Biochemist: The site centres on a helical phenylalanine of the target, a periplasmic thioredoxin of cytochrome c-type biogenesis from Psychromonas. The binder is a nanobody, and both chains are numbered sequentially.

Target: MIKQTNLEQLQKSLSENETCVVNLTADWCSDCTDQSLNLETFSEKLSDKNINVYTLSMQKEKKVYLSPEHQSFTESVGGHGFPRTVLIINGKVIDAENVEIISATQLDELAQKFLQQL

Starting nanobody: QVQLVESGGGSVQAGGSLRLSCAASGNTSKIHTMGWFRQGPGKEREGVASIARYNGTGYYTDSVKGRFTISQDNAKNTIYLQMNSLKPEDTAMYFCAGAKILMFRLSPAEDYDYWGRGTQVTVSS

Co-folded model of the target and the binder:
Amino acid sequence: MIKQTNLEQLQKSLSENETCVVNLTADWCSDCTDQSLNLETFSEKLSDKNINVYTLSMQKEKKVYLSPEHQSFTESVGGHGFPRTVLIINGKVIDAENVEIISATQLDELAQKFLQQL
Amino acid sequence: QVQLVESGGGSVQAGGSLRLSCAASGNTSKIHTMGWFRQGPGKEREGVASIARYNGTGYYTDSVKGRFTISQDNAKNTIYLQMNSLKPEDTAMYFCAGAKILMFRLSPAEDYDYWGRGTQVTVSS
Repeated sequence: MIKQTNLEQLQKSLSENETCVVNLTADWCSDCTDQSLNLETFSEKLSDKNINVYTLSMQKEKKVYLSPEHQSFTESVGGHGFPRTVLIINGKVIDAENVEIISATQLDELAQKFLQQL
Repeated sequence: QVQLVESGGGSVQAGGSLRLSCAASGNTSKIHTMGWFRQGPGKEREGVASIARYNGTGYYTDSVKGRFTISQDNAKNTIYLQMNSLKPEDTAMYFCAGAKILMFRLSPAEDYDYWGRGTQVTVSS
């Protein structure tokens, strides 16, 4: 299931040991918009394991983070590069290297990669 | 290339307080979670508290909630553990640890990459 979230809500969910996917976006990012067309199918592949896909924006305008905390969070999970699709297992960041995974085929492969890490 | 150095340990009577410090040096920009572990006599090493460095949020084991507070001063690359209302059960060697991964919880020692040498805390009844 895909859920739009914010950093405060996400931090609460993660502190409760959630296993999930976090998709970091920027409001100005056309790749993020293109990816969004394929996210529902991606999330459906993960739903049998009860894994939520959270989306949240880190920047409203190019190079302008929503806050210093959004910038420091982004830096703690691999840095600039949107969309960034992050696997979190039991409140621990496990795989944060997936940047610009946009097409349906690429997202299918990513879902299989994540499922094998569970 | 990362060093963690604990200080502030010692002996105190039950009910007392101590403040531990852990200064990090070297290539610390890759450390995203820091924490305190402890190992008492004849016991397994256990997580006590951890802190997510990006925002300073602390996480605690149940036995220390309300008594211990983890904090950080990123300008000094230092974390602290304020230990109040100490009990004899808190007697242990306390270790500072750092991890390259960001964690939103206490986690086992295996998830930490860097370790200090420890500082002894002894609480007498």

How do they meet?

Structural biologist: That residue, Phe73, lies against the binder's Tyr54 from CDR2 and Leu102 and Phe104 from CDR3. The CDR3 backbone also hydrogen-bonds to the target's Gly91 and Val93. All structures and binding effects here are computed, not measured, and may be mistaken.

Biochemist: The first mutant combines H32N and M103T. The binder's His32, in CDR1, rests on the target's Ser76, and Met103 on its Lys92. What happens?

Structural biologist: Predicted binding is weaker. Asn32 adds a hydrogen bond to the Ser76 backbone, but Thr103 only grazes Gly91 and Lys92. The binder's Ile101 moves against Lys92 as Arg105 leaves it. Losing methionine's reach may matter, though either mutation could be responsible.

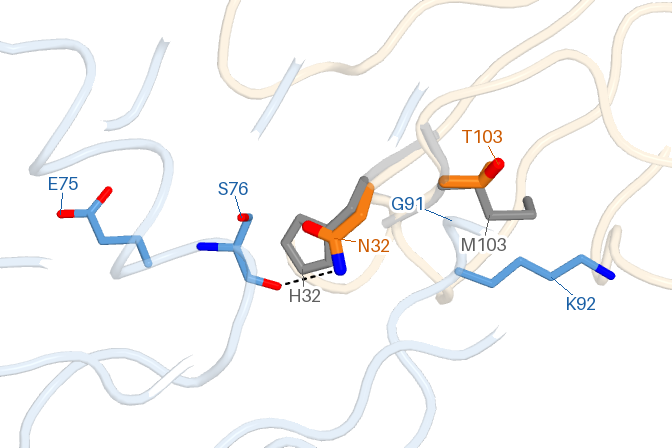
H32N and M103T near Ser76 and Lys92, with old side chains gray, new ones orange and target residues blue. These views use one predicted model apiece and draw its polar contacts as dashes; the description keeps to bonds found in a majority of the models.

Biochemist: What about S107Y, where the CDR3 serine just brushes the target's Lys92?

Structural biologist: It is expected to hurt. Tyr107 lies against Lys92 and hydrogen-bonds to the target's Asn90 backbone, while the binder's Arg105 loses those same contacts. Tyr54 also loses its backbone bond to the target's Ser72. The ring seems to displace existing interactions.

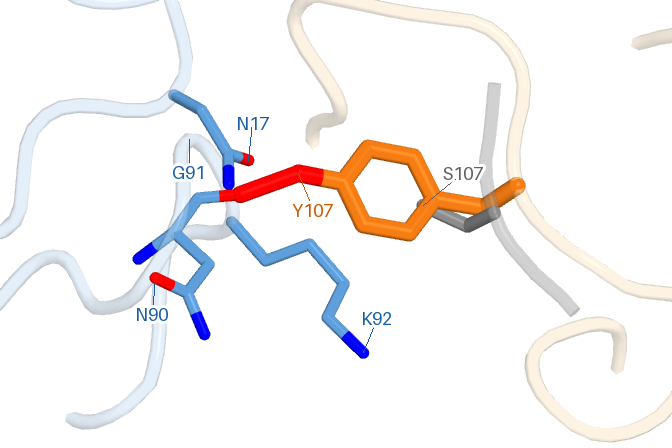
S107Y beside the target's Asn90 and Lys92.

Biochemist: The binder's Tyr54 touches the target's Gln11, Glu69, Ser72 and Phe73, hydrogen-bonding to Gln11 and, through its backbone, to Ser72. How does Y54H do?

Structural biologist: It is predicted to bind far more weakly, with no reliable placement on the target. Histidine is smaller and more polar, so it probably covers Phe73 poorly.

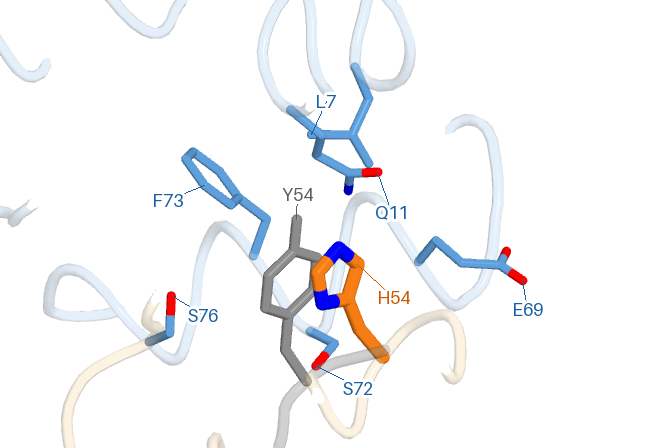
Y54H among the target's Gln11, Glu69, Ser72 and Phe73.

Biochemist: And Y54F, which keeps the ring in those contacts but removes the hydroxyl?

Structural biologist: Predicted binding is stronger, making this the best design so far. Phe54 touches the same residues without either hydrogen bond. The target's Gln11 now hydrogen-bonds to the binder's Asn55 and meets Phe104, while Arg105 leaves Lys92. I infer that the ring is what counts, and that Gln11 is well served by a neighbour.

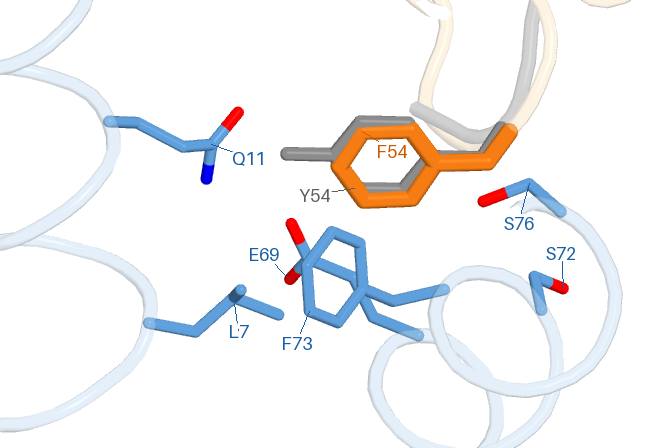
Y54F with the target's Gln11, Glu69, Ser72 and Phe73.

Biochemist: With Phe54 carried forward, take F54I with L102I. Both old residues touch the target's Phe73, and Leu102 also contacts Val93 and pairs with its backbone.

Structural biologist: That mutant is predicted to bind much worse, and its position is uncertain. Isoleucine is hydrophobic, but it branches close to the backbone and may fit badly around Phe73. The two effects can't be separated.

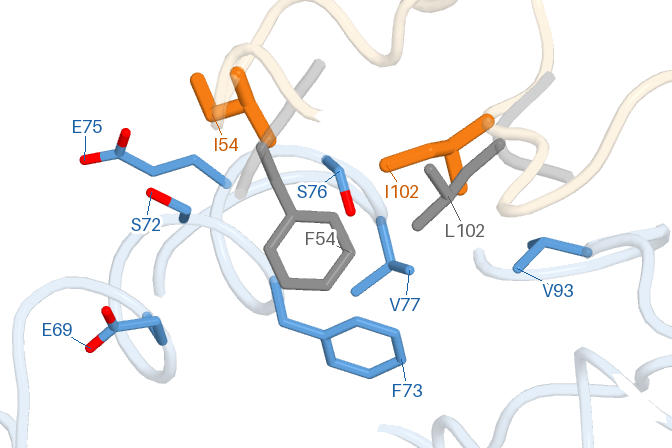
F54I and L102I around the target's Ser72, Phe73 and Val93.

Biochemist: The binder's Asn55, in CDR2, sits against the target's Glu69 and hydrogen-bonds to it and to Gln11. What does N55H do?

Structural biologist: It is predicted to diminish binding sharply, and no convincing complex emerges. A compact amide can donate and accept hydrogen bonds together, and the bulkier ring probably can't reproduce its geometry.

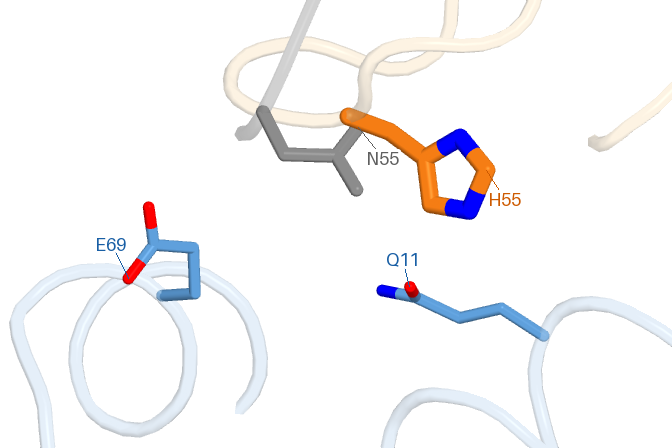
N55H beside the target's Gln11 and Glu69.

Biochemist: Consider Y59I with F104H. The binder's Tyr59, in CDR2, rests on the target's Ser15. Phe104 contacts Gln11, Leu14, Phe73 and Gly91, with a backbone bond to Gly91.

Structural biologist: Predicted binding is far weaker, without a dependable arrangement. A polar histidine plausibly suits the greasy Leu14 and Phe73 surface poorly, but losing Tyr59 could contribute too.

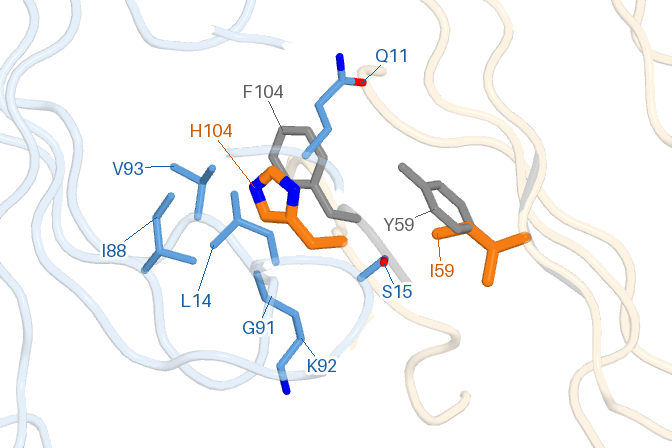
Y59I and F104H laid onto the earlier design's pose, near the target's Gln11, Leu14, Ser15 and Gly91.

Biochemist: How about L102T with S107T? The leucine lies against the target's Phe73 and Val93, and the serine skims Lys92.

Structural biologist: Together they are expected to hurt badly, leaving the binding mode unresolved. I suspect the short, polar Thr102, since leucine covers hydrophobic side chains, but neither mutation appears alone.

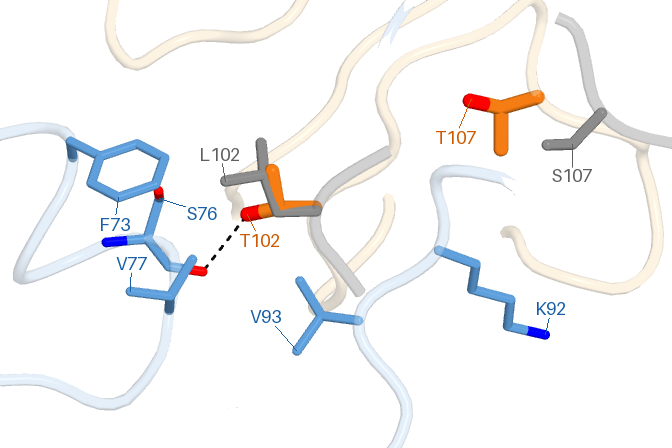
L102T and S107T near the target's Phe73, Lys92 and Val93.

Biochemist: F54S puts a small hydroxyl side chain where the ring meets the target's Gln11, Glu69, Ser72 and Phe73. How does it fare?

Structural biologist: It is predicted to bind much more weakly, and there is no trustworthy model of the complex. Serine presumably leaves that space empty. With the histidine result, this points to a need for a large nonpolar ring.

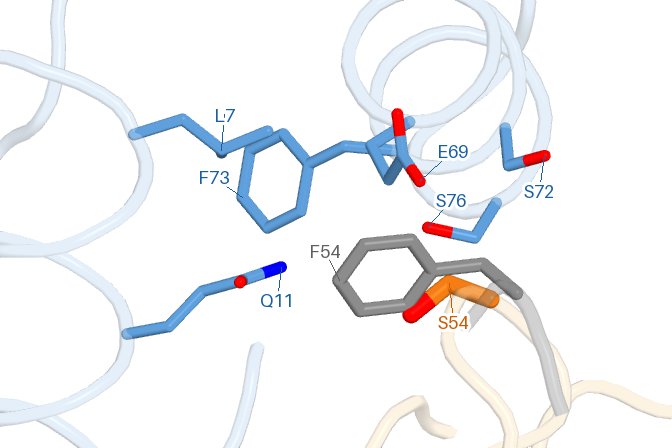
F54S facing the target's Gln11, Glu69, Ser72 and Phe73.

Biochemist: And Y59R, replacing the tyrosine that rests on the target's Ser15?

Structural biologist: This one is predicted to bind worse. Arg59 makes only glancing contact with Gln11 and Ser15. A flexible, charged chain probably offers that helix less than a flat ring does.

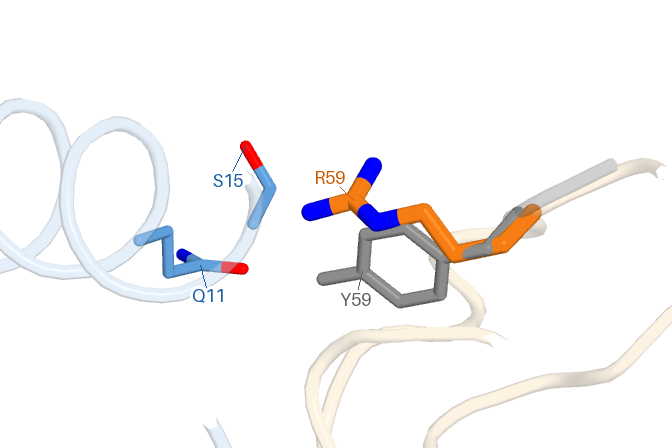
Y59R near the target's Gln11 and Ser15.

Biochemist: Now I101F with F104L. In CDR3, Ile101 lightly touches the target's Lys92 and Val93, while Phe104 sits against Gln11, Leu14, Phe73 and Gly91.

Structural biologist: Predicted binding is much weaker, and the binder finds no clear position. Leucine may be too small to replace the ring, or Phe101 may crowd the loop.

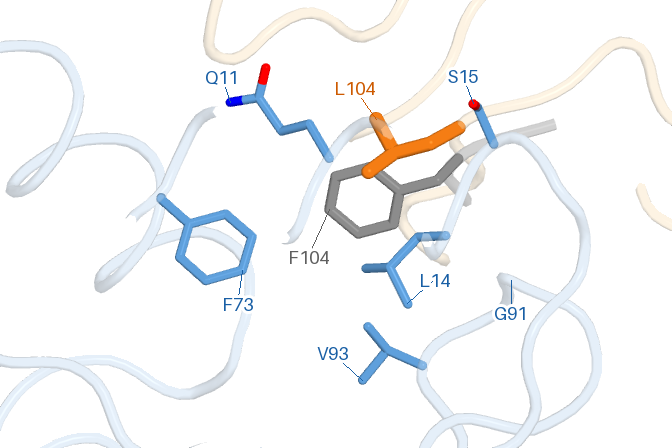
F104L among the target's Gln11, Leu14, Phe73 and Gly91.

Biochemist: What of A99S with R105G, both in CDR3? Ala99 has no steady target contact. Arg105 lies against the target's Asn17 and hydrogen-bonds to it and to the Asn90 backbone.

Structural biologist: The pair is predicted to boost binding, and becomes the best design so far. Neither new residue keeps a lasting contact with the target, though Phe54 gains a backbone bond to Ser72. The contacts don't really explain the gain. Glycine might relax the loop, or serine might support it.

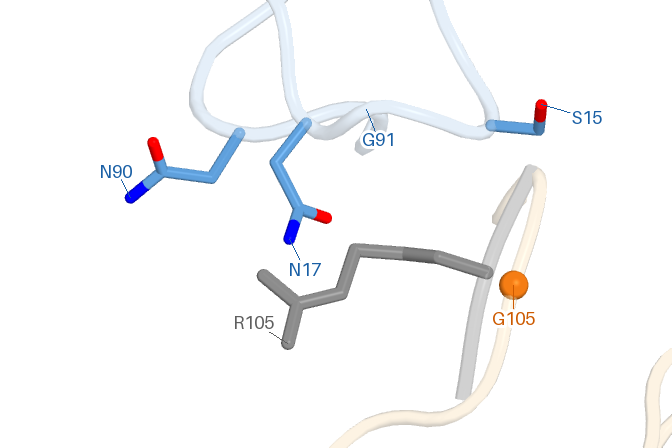
R105G near the target's Asn17 and Asn90.

Biochemist: Keeping both, we come to I101F with D111L. The binder's Ile101 now leans on the target's Lys92, and Asp111, also in CDR3, forms a salt bridge with that lysine.

Structural biologist: That combination is predicted to bind far worse. Phe101 contacts the target's Ile94 instead, Leu111 touches Lys92 without balancing its charge, and the Phe54 backbone bond to Ser72 goes. The lost salt bridge is a likely cause, although Phe101 has now appeared in two mutants with poor predictions.

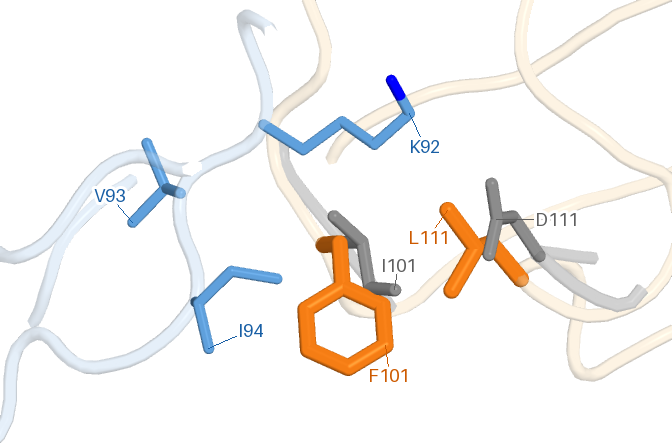
I101F and D111L by the target's Lys92, Val93 and Ile94.

Biochemist: Take F54L with M103E. The binder's Phe54 meets Gln11, Glu69, Ser72 and Phe73 on the target, and Met103 lies along Lys92.

Structural biologist: They are expected to hurt severely, and no credible complex results. Glutamate could in principle pair with the lysine, but any such benefit is not enough. Losing the ring at 54 fits the earlier pattern, though Glu103 may share the blame.

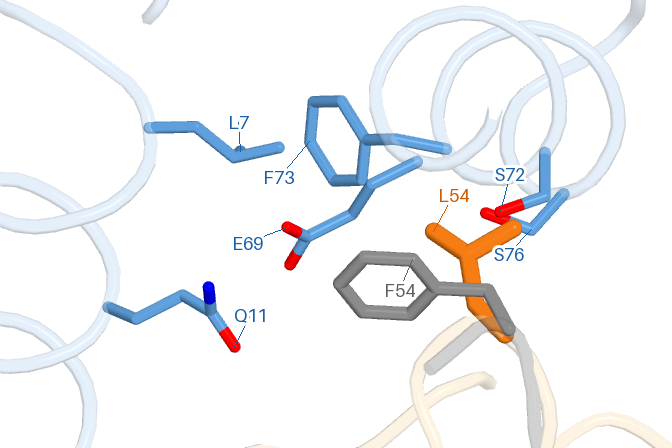
F54L laid onto the earlier design's pose, with the target's Gln11, Glu69, Ser72 and Phe73.

Biochemist: And H32Y with M103F, where the histidine touches the target's Ser76 and the methionine its Lys92?

Structural biologist: Predicted binding is far weaker. The new rings keep those partners, and the binder's Thr57 and Phe104 gain contact with the target's Gln11 and Ser15, respectively. But Phe54 loses its backbone bond to Ser72. The extra bulk may shift the binder, though the contacts hardly explain so large a drop.

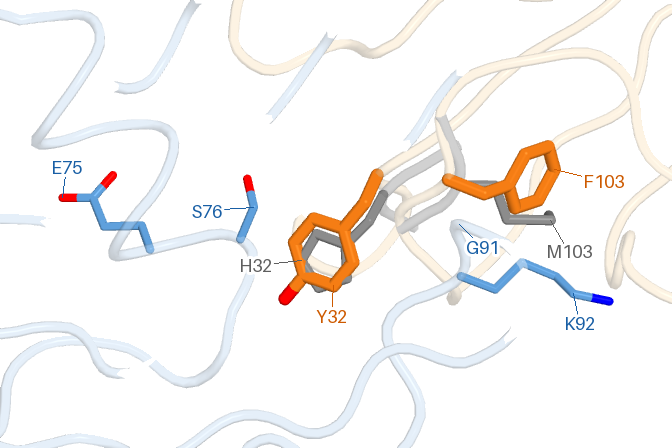
H32Y and M103F near the target's Ser76 and Lys92.

Biochemist: Which design is best overall?

Structural biologist: The one carrying Y54F, A99S and R105G. It is predicted to bind far more tightly than the starting nanobody, and its interface is modelled with confidence.

Final nanobody: QVQLVESGGGSVQAGGSLRLSCAASGNTSKIHTMGWFRQGPGKEREGVASIARFNGTGYYTDSVKGRFTISQDNAKNTIYLQMNSLKPEDTAMYFCAGSKILMFGLSPAEDYDYWGRGTQVTVSS

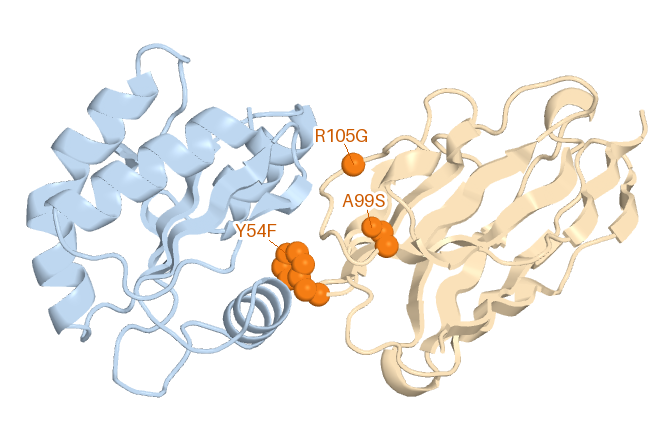
The whole final complex, with the target pale blue, the binder pale orange and side chains that differ from the start as orange spheres.

Biochemist: So what does this target want from a binder?

Structural biologist: The predictions favor a large nonpolar ring at binder position 54, against the target's Phe73, with phenylalanine ahead of tyrosine. Beside it they favor asparagine at 55, linking Gln11 and Glu69, and tyrosine over arginine at 59.

In CDR3 they favor Leu102 against Phe73 and Val93, and Phe104 against Gln11 and Leu14, with their backbones bonded to Val93 and Gly91. Ile101 and Met103 flank the target's Lys92 while Asp111 answers its charge, and in CDR1 His32 covers Ser76. Those preferences are less certain, because each position changed only alongside another. Arg105's contacts appear dispensable, at least with Ser99 present.

The predictions argue against small or polar replacements at 54, histidine at 55 and tyrosine at 107, and more tentatively against added bulk around Lys92. An extra hydrogen bond or contact does not by itself mean stronger predicted binding.